The target was enterobactin synthase component D from Shimwellia.

Target sequence: MPAFIRNVTLSPHPHQPGALCCEVHFNPAAWQDTLFSQLGILRPAHLARAVPKRLAEYLAGRYACQQILRHWGITADITSGSNREPLWPPAVAGSLSHSAERALALLIPARYGLSPGVDIEMADARTLLSIASAIATPEEQAQFSTCGLTDYHGLLLTFSAKESLFKALYPQVGRYFGCDAAALYALDMAQQQFVLQLRETLAPAAVRGTLYRGNFSLTNGGVMTSLFCAG

Starting nanobody, numbered sequentially along the chain: EVQLVESGGGLVQPGGSLRLSCAASGRTFIFYASGWFRQAPGKGRELVASIRGFRGDIYYPDSVEGRFTISRDNAKRMVYLQMNSLRAEDTAVYYCAAADFKSYEDLELYWGQGTQVTVSS

Backbone model:
Amino acid sequence: MPAFIRNVTLSPHPHQPGALCCEVHFNPAAWQDTLFSQLGILRPAHLARAVPKRLAEYLAGRYACQQILRHWGITADITSGSNREPLWPPAVAGSLSHSAERALALLIPARYGLSPGVDIEMADARTLLSIASAIATPEEQAQFSTCGLTDYHGLLLTFSAKESLFKALYPQVGRYFGCDAAALYALDMAQQQFVLQLRETLAPAAVRGTLYRGNFSLTNGGVMTSLFCAG
Amino acid sequence: EVQLVESGGGLVQPGGSLRLSCAASGRTFIFYASGWFRQAPGKGRELVASIRGFRGDIYYPDSVEGRFTISRDNAKRMVYLQMNSLRAEDTAVYYCAAADFKSYEDLELYWGQGTQVTVSS
């Protein structure tokens, strides 16, 4: 294994039957132009002049997807659309995220009729706290202390949950929407679950008031969230 | 709905300085990923600075390293490019690009209209 890939963990999603997670720890400093060919991943034309760090993130994410696809016996490339979103082969639906030197893929067979969203996040605390009102309303923020969360973890969890919802809904919505499109409706710290409620209609199957349940995990400096939407 | 507007361009002598600003307007916007690109006549657009994620990971290509500095102020919804020791080859239209959510391919979700920087004696 080249030094570029440090560690690979393939596991079932803890809450959604049929879904697999793959986490890749990678070393951007070990980037080499031959890595796409060595790992059997197509180098996309839109990254022809991208900096090594961006190429490393792309490759690690596609490598994570490849591990899941190989586990299912699927040979397919994950390409990019006009808005640079991943284009999943017809048999699967998926979501990607990266932060620091970690890439995370969450895939589910398409027959489940679900669209996944996944997000891994960490932040500089001062930066995150300075934008609290852009992430969450005062009503949403009031839930943090009730649940025993610091403002840092509460805001990071809320942002990550909304990011995961964005990724899960994007295939049916087809446009970007911000944090204010949804509200943190509830947190269950014992079950590590969150609920988001849409504040507006985004698509015919994503109407104002719709509730979306997802899962989170917290670390010392970060958060990971995931959820699945019908569609 | 989100609009990015650049300002601060102009005519400057070689060795001079300019500070470019990029303001976001419209709906609530967080500069999760942002960058400055430039395009000289007859050439492709090139990245000259970026800052990504809440940890603020910064990148500069060799052509501007040590001379240009990107910064952002999310509370004011602003991104800046401080350009020092300007050279004739820095002449270009400078564009702000940004994303407020971590998308599948972040950074280039929204674009400004551009601001002209001209370096000549």

All structures and effects on binding were predicted from computer models of the interface, not measured.

## Position 109: tyrosine

Tyrosine in place of the binder's Leu109 was predicted to reduce affinity greatly relative to the starting design, the first parent sequence. This CDR3 leucine had rested against target Tyr176. The mutant could not be placed reliably on the target, perhaps because the ring was too bulky, and leucine stayed.

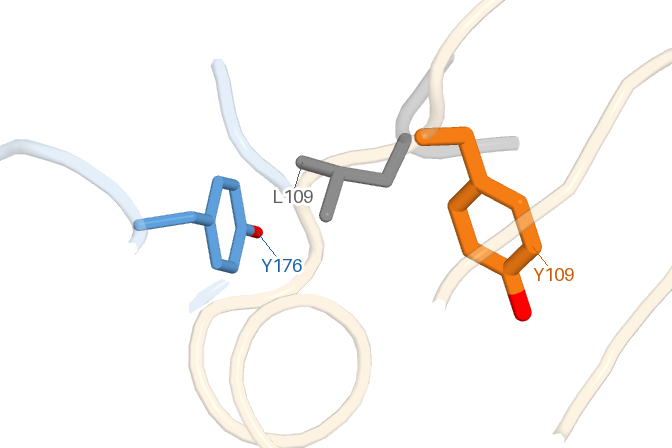
Tyrosine (orange) in place of Leu109 (gray), overlaid on the parent's pose beside target Tyr176 (blue). In every panel, a dashed line is a polar contact in that particular model; the discussion ignores those that don't recur across predictions.

## Position 32: alanine

Alanine in place of Tyr32 sharply weakened predicted affinity. The CDR1 tyrosine had hydrogen-bonded to target Glu121 and packed against both that residue and Phe159. A methyl group offered neither the reach nor the hydroxyl, and no dependable pose emerged.

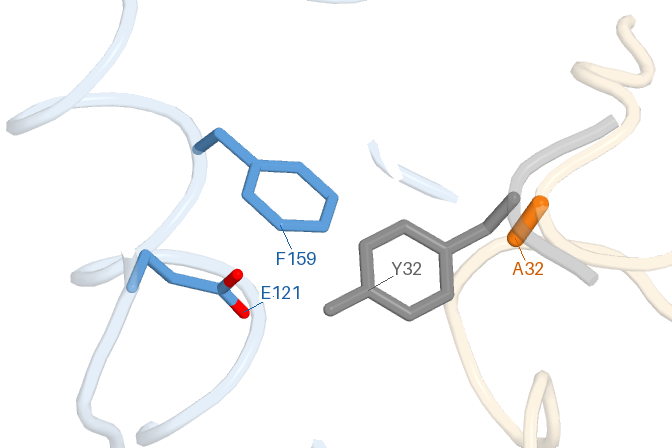
Alanine in place of Tyr32, with target Glu121 and Phe159.

## Position 32: phenylalanine

When the binder carried phenylalanine in place of Tyr32, its computed affinity fell steeply. Only the hydroxyl was removed, yet the pose became uncertain, suggesting that the hydrogen bond to target Glu121 mattered in this parent sequence.

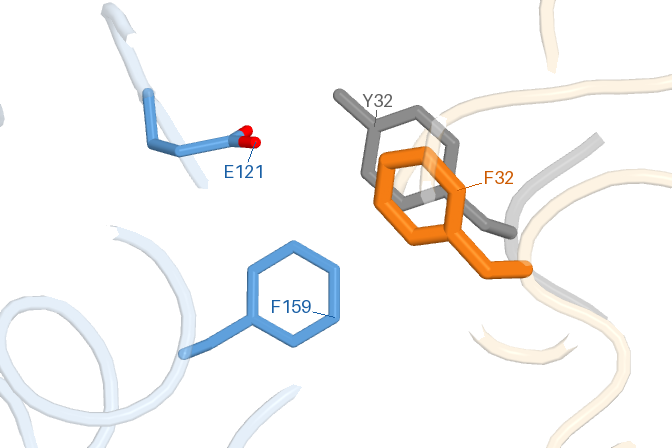
Phenylalanine in place of Tyr32, with target Glu121 and Phe159.

## Position 59: histidine

With histidine in place of Tyr59, binding was expected to deteriorate markedly. The CDR2 tyrosine had leaned on target Val51, a nonpolar partner that a smaller, more polar ring may have covered poorly. The mutant gave no trustworthy pose, and the parent sequence remained unchanged.

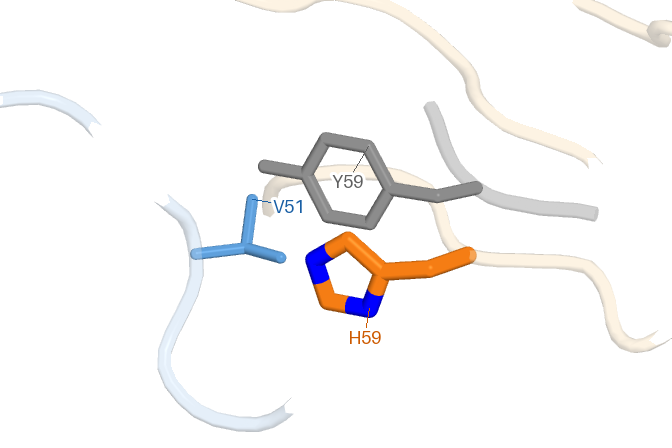
Histidine in place of Tyr59, with target Val51.

## Position 54: leucine

Leucine in place of Phe54 was computed to be positive for binding. The CDR2 phenylalanine had touched target Glu121, Ala123, Leu128, Ile131 and Phe159. Leucine kept only the packing against Ala123 and Phe159, along with the backbone hydrogen bond to target Asp124. A compact, branched side chain apparently fitted this largely nonpolar patch more comfortably, despite touching less of it. Leu54 joined the parent sequence.

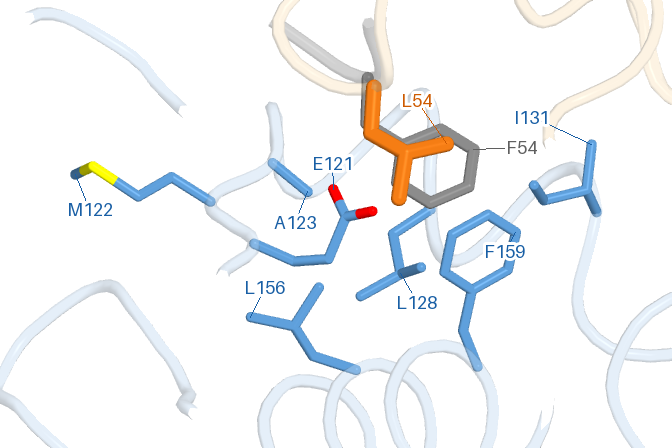
Leucine in place of Phe54, with target Ala123, Leu128, Ile131 and Phe159.

## Position 54: tryptophan

Tryptophan in place of Leu54 was predicted to reduce affinity greatly relative to the new parent sequence. No reliable pose was found. The large indole probably could not fit where leucine had met target Ala123 and Phe159.

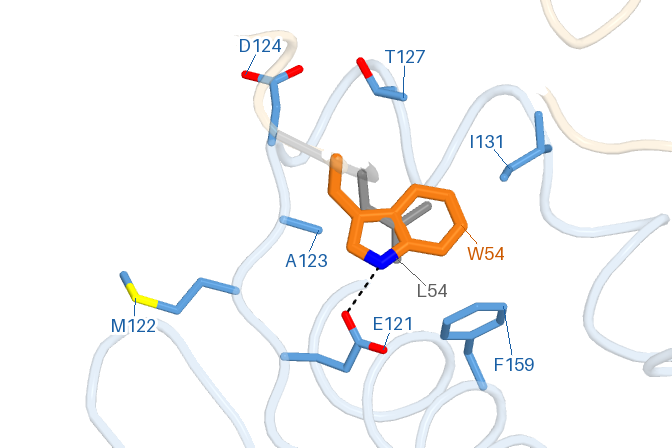
Tryptophan in place of Leu54, with target Ala123, Asp124 and Phe159.

## Position 32: arginine

Arginine in place of Tyr32 weakened modelled affinity. Although it could in principle have paired with target Glu121, arginine made no lasting contact, giving up tyrosine's hydrogen bond and its packing against target Phe159. Binder Thr28 and Asn74 also lost touch with target Ala134 and Ile131, respectively.

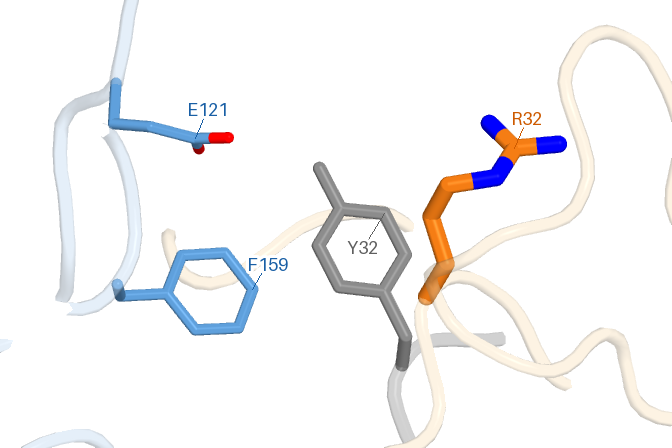
Arginine in place of Tyr32, with target Glu121 and Phe159.

## Position 28: phenylalanine

When the binder carried phenylalanine in place of Thr28, its predicted affinity fell. The CDR1 threonine had sat against target Ala134, whereas the ring merely grazed target Tyr176. Contacts in CDR3 changed too, with binder Phe101 leaving target Glu163 and Cys179 for Tyr176, which suggested that the added bulk shifted the binder.

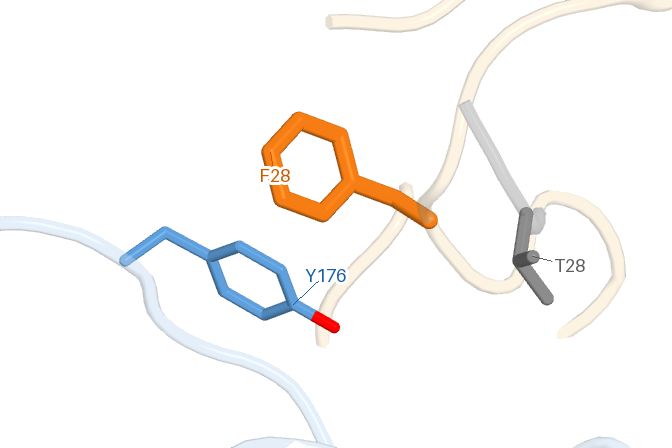
Phenylalanine in place of Thr28 near target Tyr176, with the parent overlaid on the mutant's pose.

## Position 30: arginine

With arginine in place of Ile30, binding was expected to deteriorate severely. The CDR1 isoleucine had packed against target Ile131 and Ala134, and the mutant had no convincing pose. Burying a charge against this nonpolar stretch of helix was probably costly.

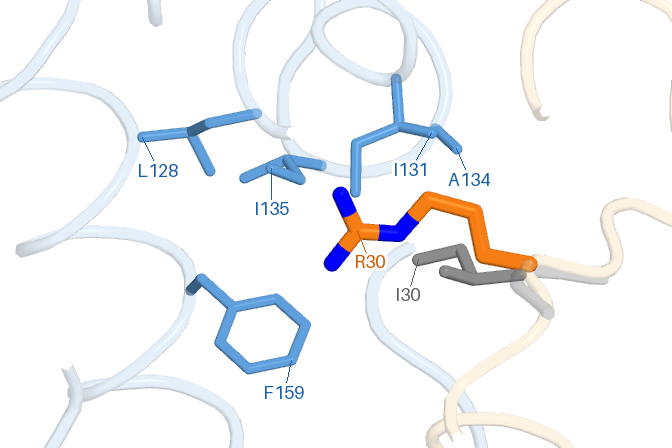
Arginine in place of Ile30, overlaid on the parent's pose beside target Ile131 and Ala134.

## Position 100: serine

Serine in place of Asp100 was computed to be strongly negative for binding. The mutant's placement was uncertain, and since this CDR3 aspartate had made no stable contact with the target, the contacts did not explain the loss. It may have helped shape the loop.

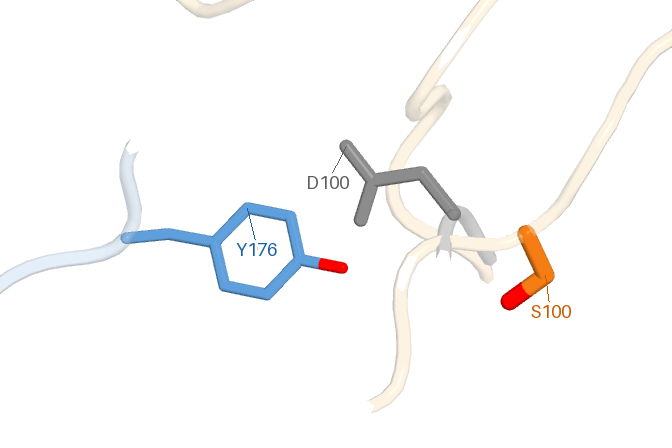
Serine in place of Asp100, with target Tyr176.

## Position 105: glutamine

Glutamine in place of Glu105 was predicted to reduce affinity. The CDR3 glutamate had formed a salt bridge with target Arg54, while the neutral amide lay against target Tyr176 instead. As the two side chains were similar in size, the lost charge was the likely cause.

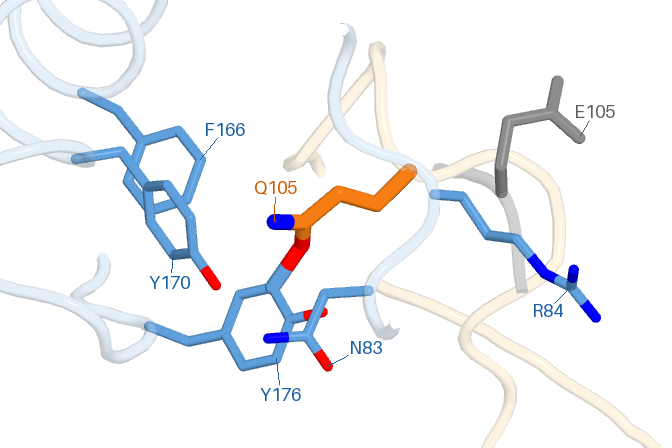
Glutamine in place of Glu105 near target Tyr176, with the parent overlaid on the mutant's pose.

## Position 32: phenylalanine alongside Leu54

Phenylalanine in place of Tyr32, now in the parent sequence carrying Leu54, weakened predicted affinity. This time a pose was obtained: the ring still met target Phe159 but could not hydrogen-bond to Glu121. Binder Phe101 also traded target Cys179 for Tyr176. The hydroxyl again seemed useful.

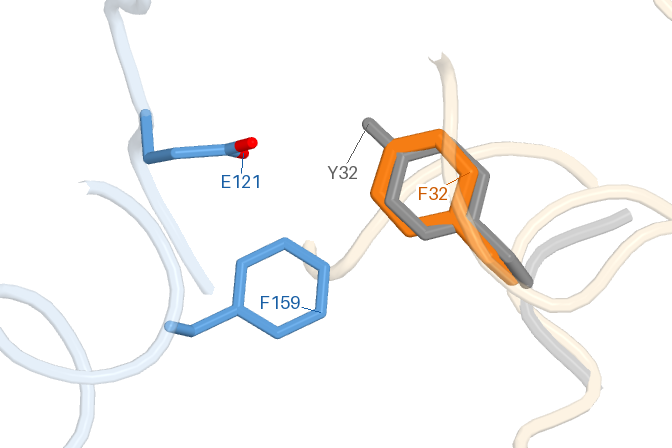
Phenylalanine in place of Tyr32, with target Glu121 and Phe159.

## Position 57: tyrosine

When the binder carried tyrosine in place of Asp57, its computed affinity dropped sharply. The CDR2 aspartate had formed a salt bridge with target Lys53. A bulky neutral ring could not reproduce that pairing, which may explain why no reliable pose emerged.

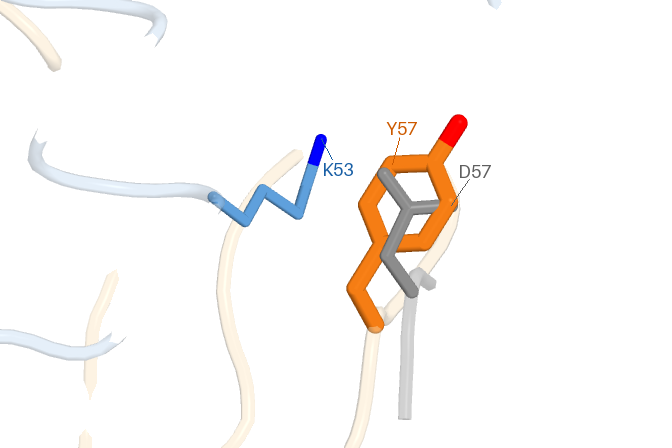
Tyrosine in place of Asp57, with target Lys53.

## Position 105: leucine

With leucine in place of Glu105, binding was expected to deteriorate. Leucine rested against target Glu85, and the salt bridge to target Arg54 was gone. Both neutral replacements, polar and nonpolar, thus pointed to a preference for negative charge.

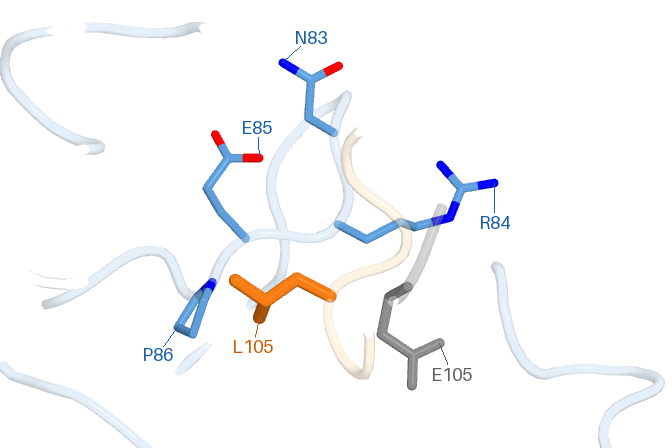
Leucine in place of Glu105 near target Arg84 and Glu85, with the parent overlaid on the mutant's pose.

## Position 101: arginine

Arginine in place of Phe101 was computed to be strongly positive for binding. The CDR3 phenylalanine had simply packed against target Glu163 and Cys179. Arginine formed a salt bridge with Glu163, hydrogen-bonded to the backbone of target Lys162 and Phe177, and lay against Phe166 and Tyr176. Its charged tip probably satisfied polar groups that the ring could only cover.

Elsewhere, binder Tyr104 gained contact with target Asn83 and Tyr176, although binder Tyr32 lost its hydrogen bond to target Glu121. Arg101 joined Leu54 in the parent sequence.

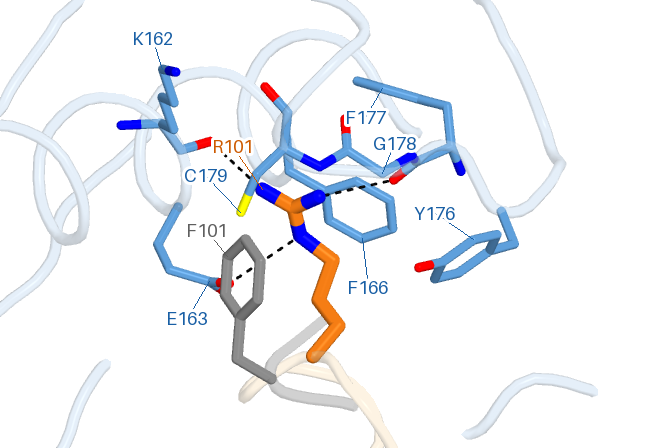
Arginine in place of Phe101, with target Lys162, Glu163, Phe166, Tyr176 and Phe177.

## Position 101: aspartate

Aspartate in place of Arg101 was predicted to reduce affinity. It still touched target Phe166 and Tyr176, but lost the hydrogen bonds to the backbone and set a negative charge beside Glu163, presumably turning attraction into repulsion. The restored hydrogen bond from binder Tyr32 to target Glu121 did not make up the difference.

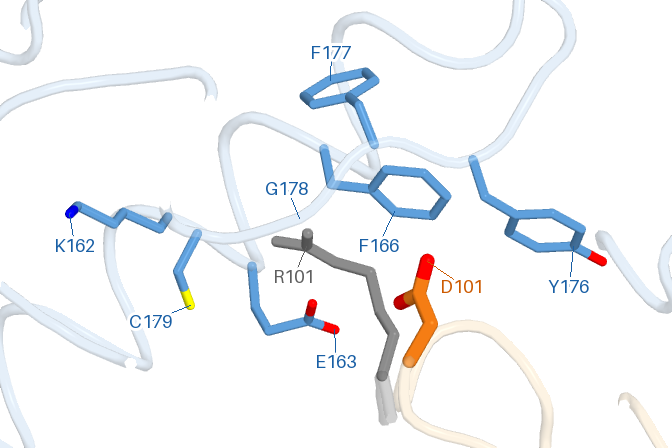
Aspartate in place of Arg101, with target Glu163, Phe166 and Tyr176.

## Position 54: methionine

Methionine in place of Leu54 greatly weakened predicted affinity. It kept leucine's contacts and also reached target Leu128 and Ile131, as phenylalanine had. However, binder Arg52, Arg55 and Asp100 lost their packing against target Arg54, Ala100 and Tyr176, respectively. The longer side chain may have unsettled the wider interface, and leucine stayed.

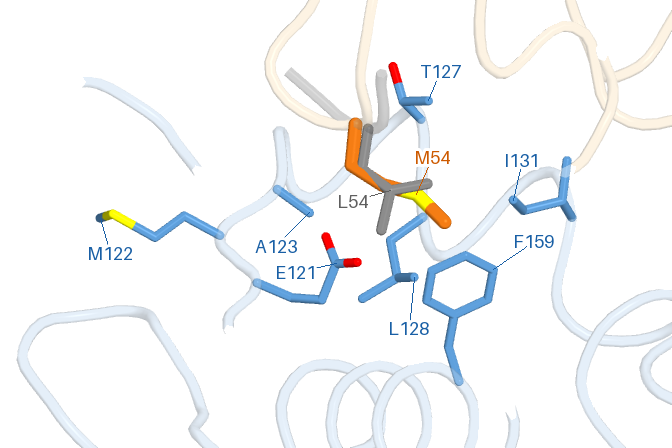
Methionine in place of Leu54, with target Ala123, Leu128, Ile131 and Phe159.

## What the target favored

The best design carried leucine in place of Phe54 and arginine in place of Phe101, and was predicted to bind far better than the starting nanobody.

Final sequence: EVQLVESGGGLVQPGGSLRLSCAASGRTFIFYASGWFRQAPGKGRELVASIRGLRGDIYYPDSVEGRFTISRDNAKRMVYLQMNSLRAEDTAVYYCAAADRKSYEDLELYWGQGTQVTVSS

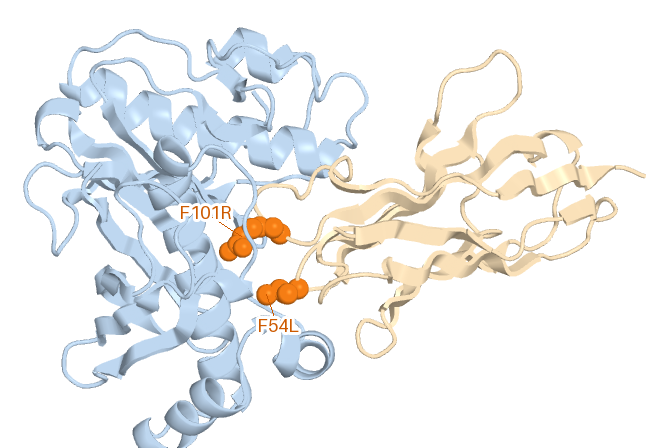
The final complex, with the target pale blue, the binder pale orange, and binder Leu54 and Arg101 as orange spheres.

The predictions favored arginine at binder position 101, pairing with target Glu163 and the nearby backbone, and a compact, branched leucine at 54, against target Ala123 and Phe159. They also favored keeping the binder's tyrosines at 32 and 59, aliphatic side chains at 30 and 109, a small threonine at 28, and acids at 57, 100 and 105.

Some explanations remained tentative: in the final model, Tyr32 only packed against target Phe159, and Glu105 hydrogen-bonded to target His98 while binder Asp106 paired with target Arg54 and Arg84. Binder Lys102 formed salt bridges with target Asp119 and Glu121, but was never varied.

The predictions argued against longer or bulkier residues at binder position 54, aromatic rings at 28 and 109, positive charge at 30 and 32, negative charge at 101, and neutralizing the acids tested. Touching more of the target did not by itself improve predicted binding.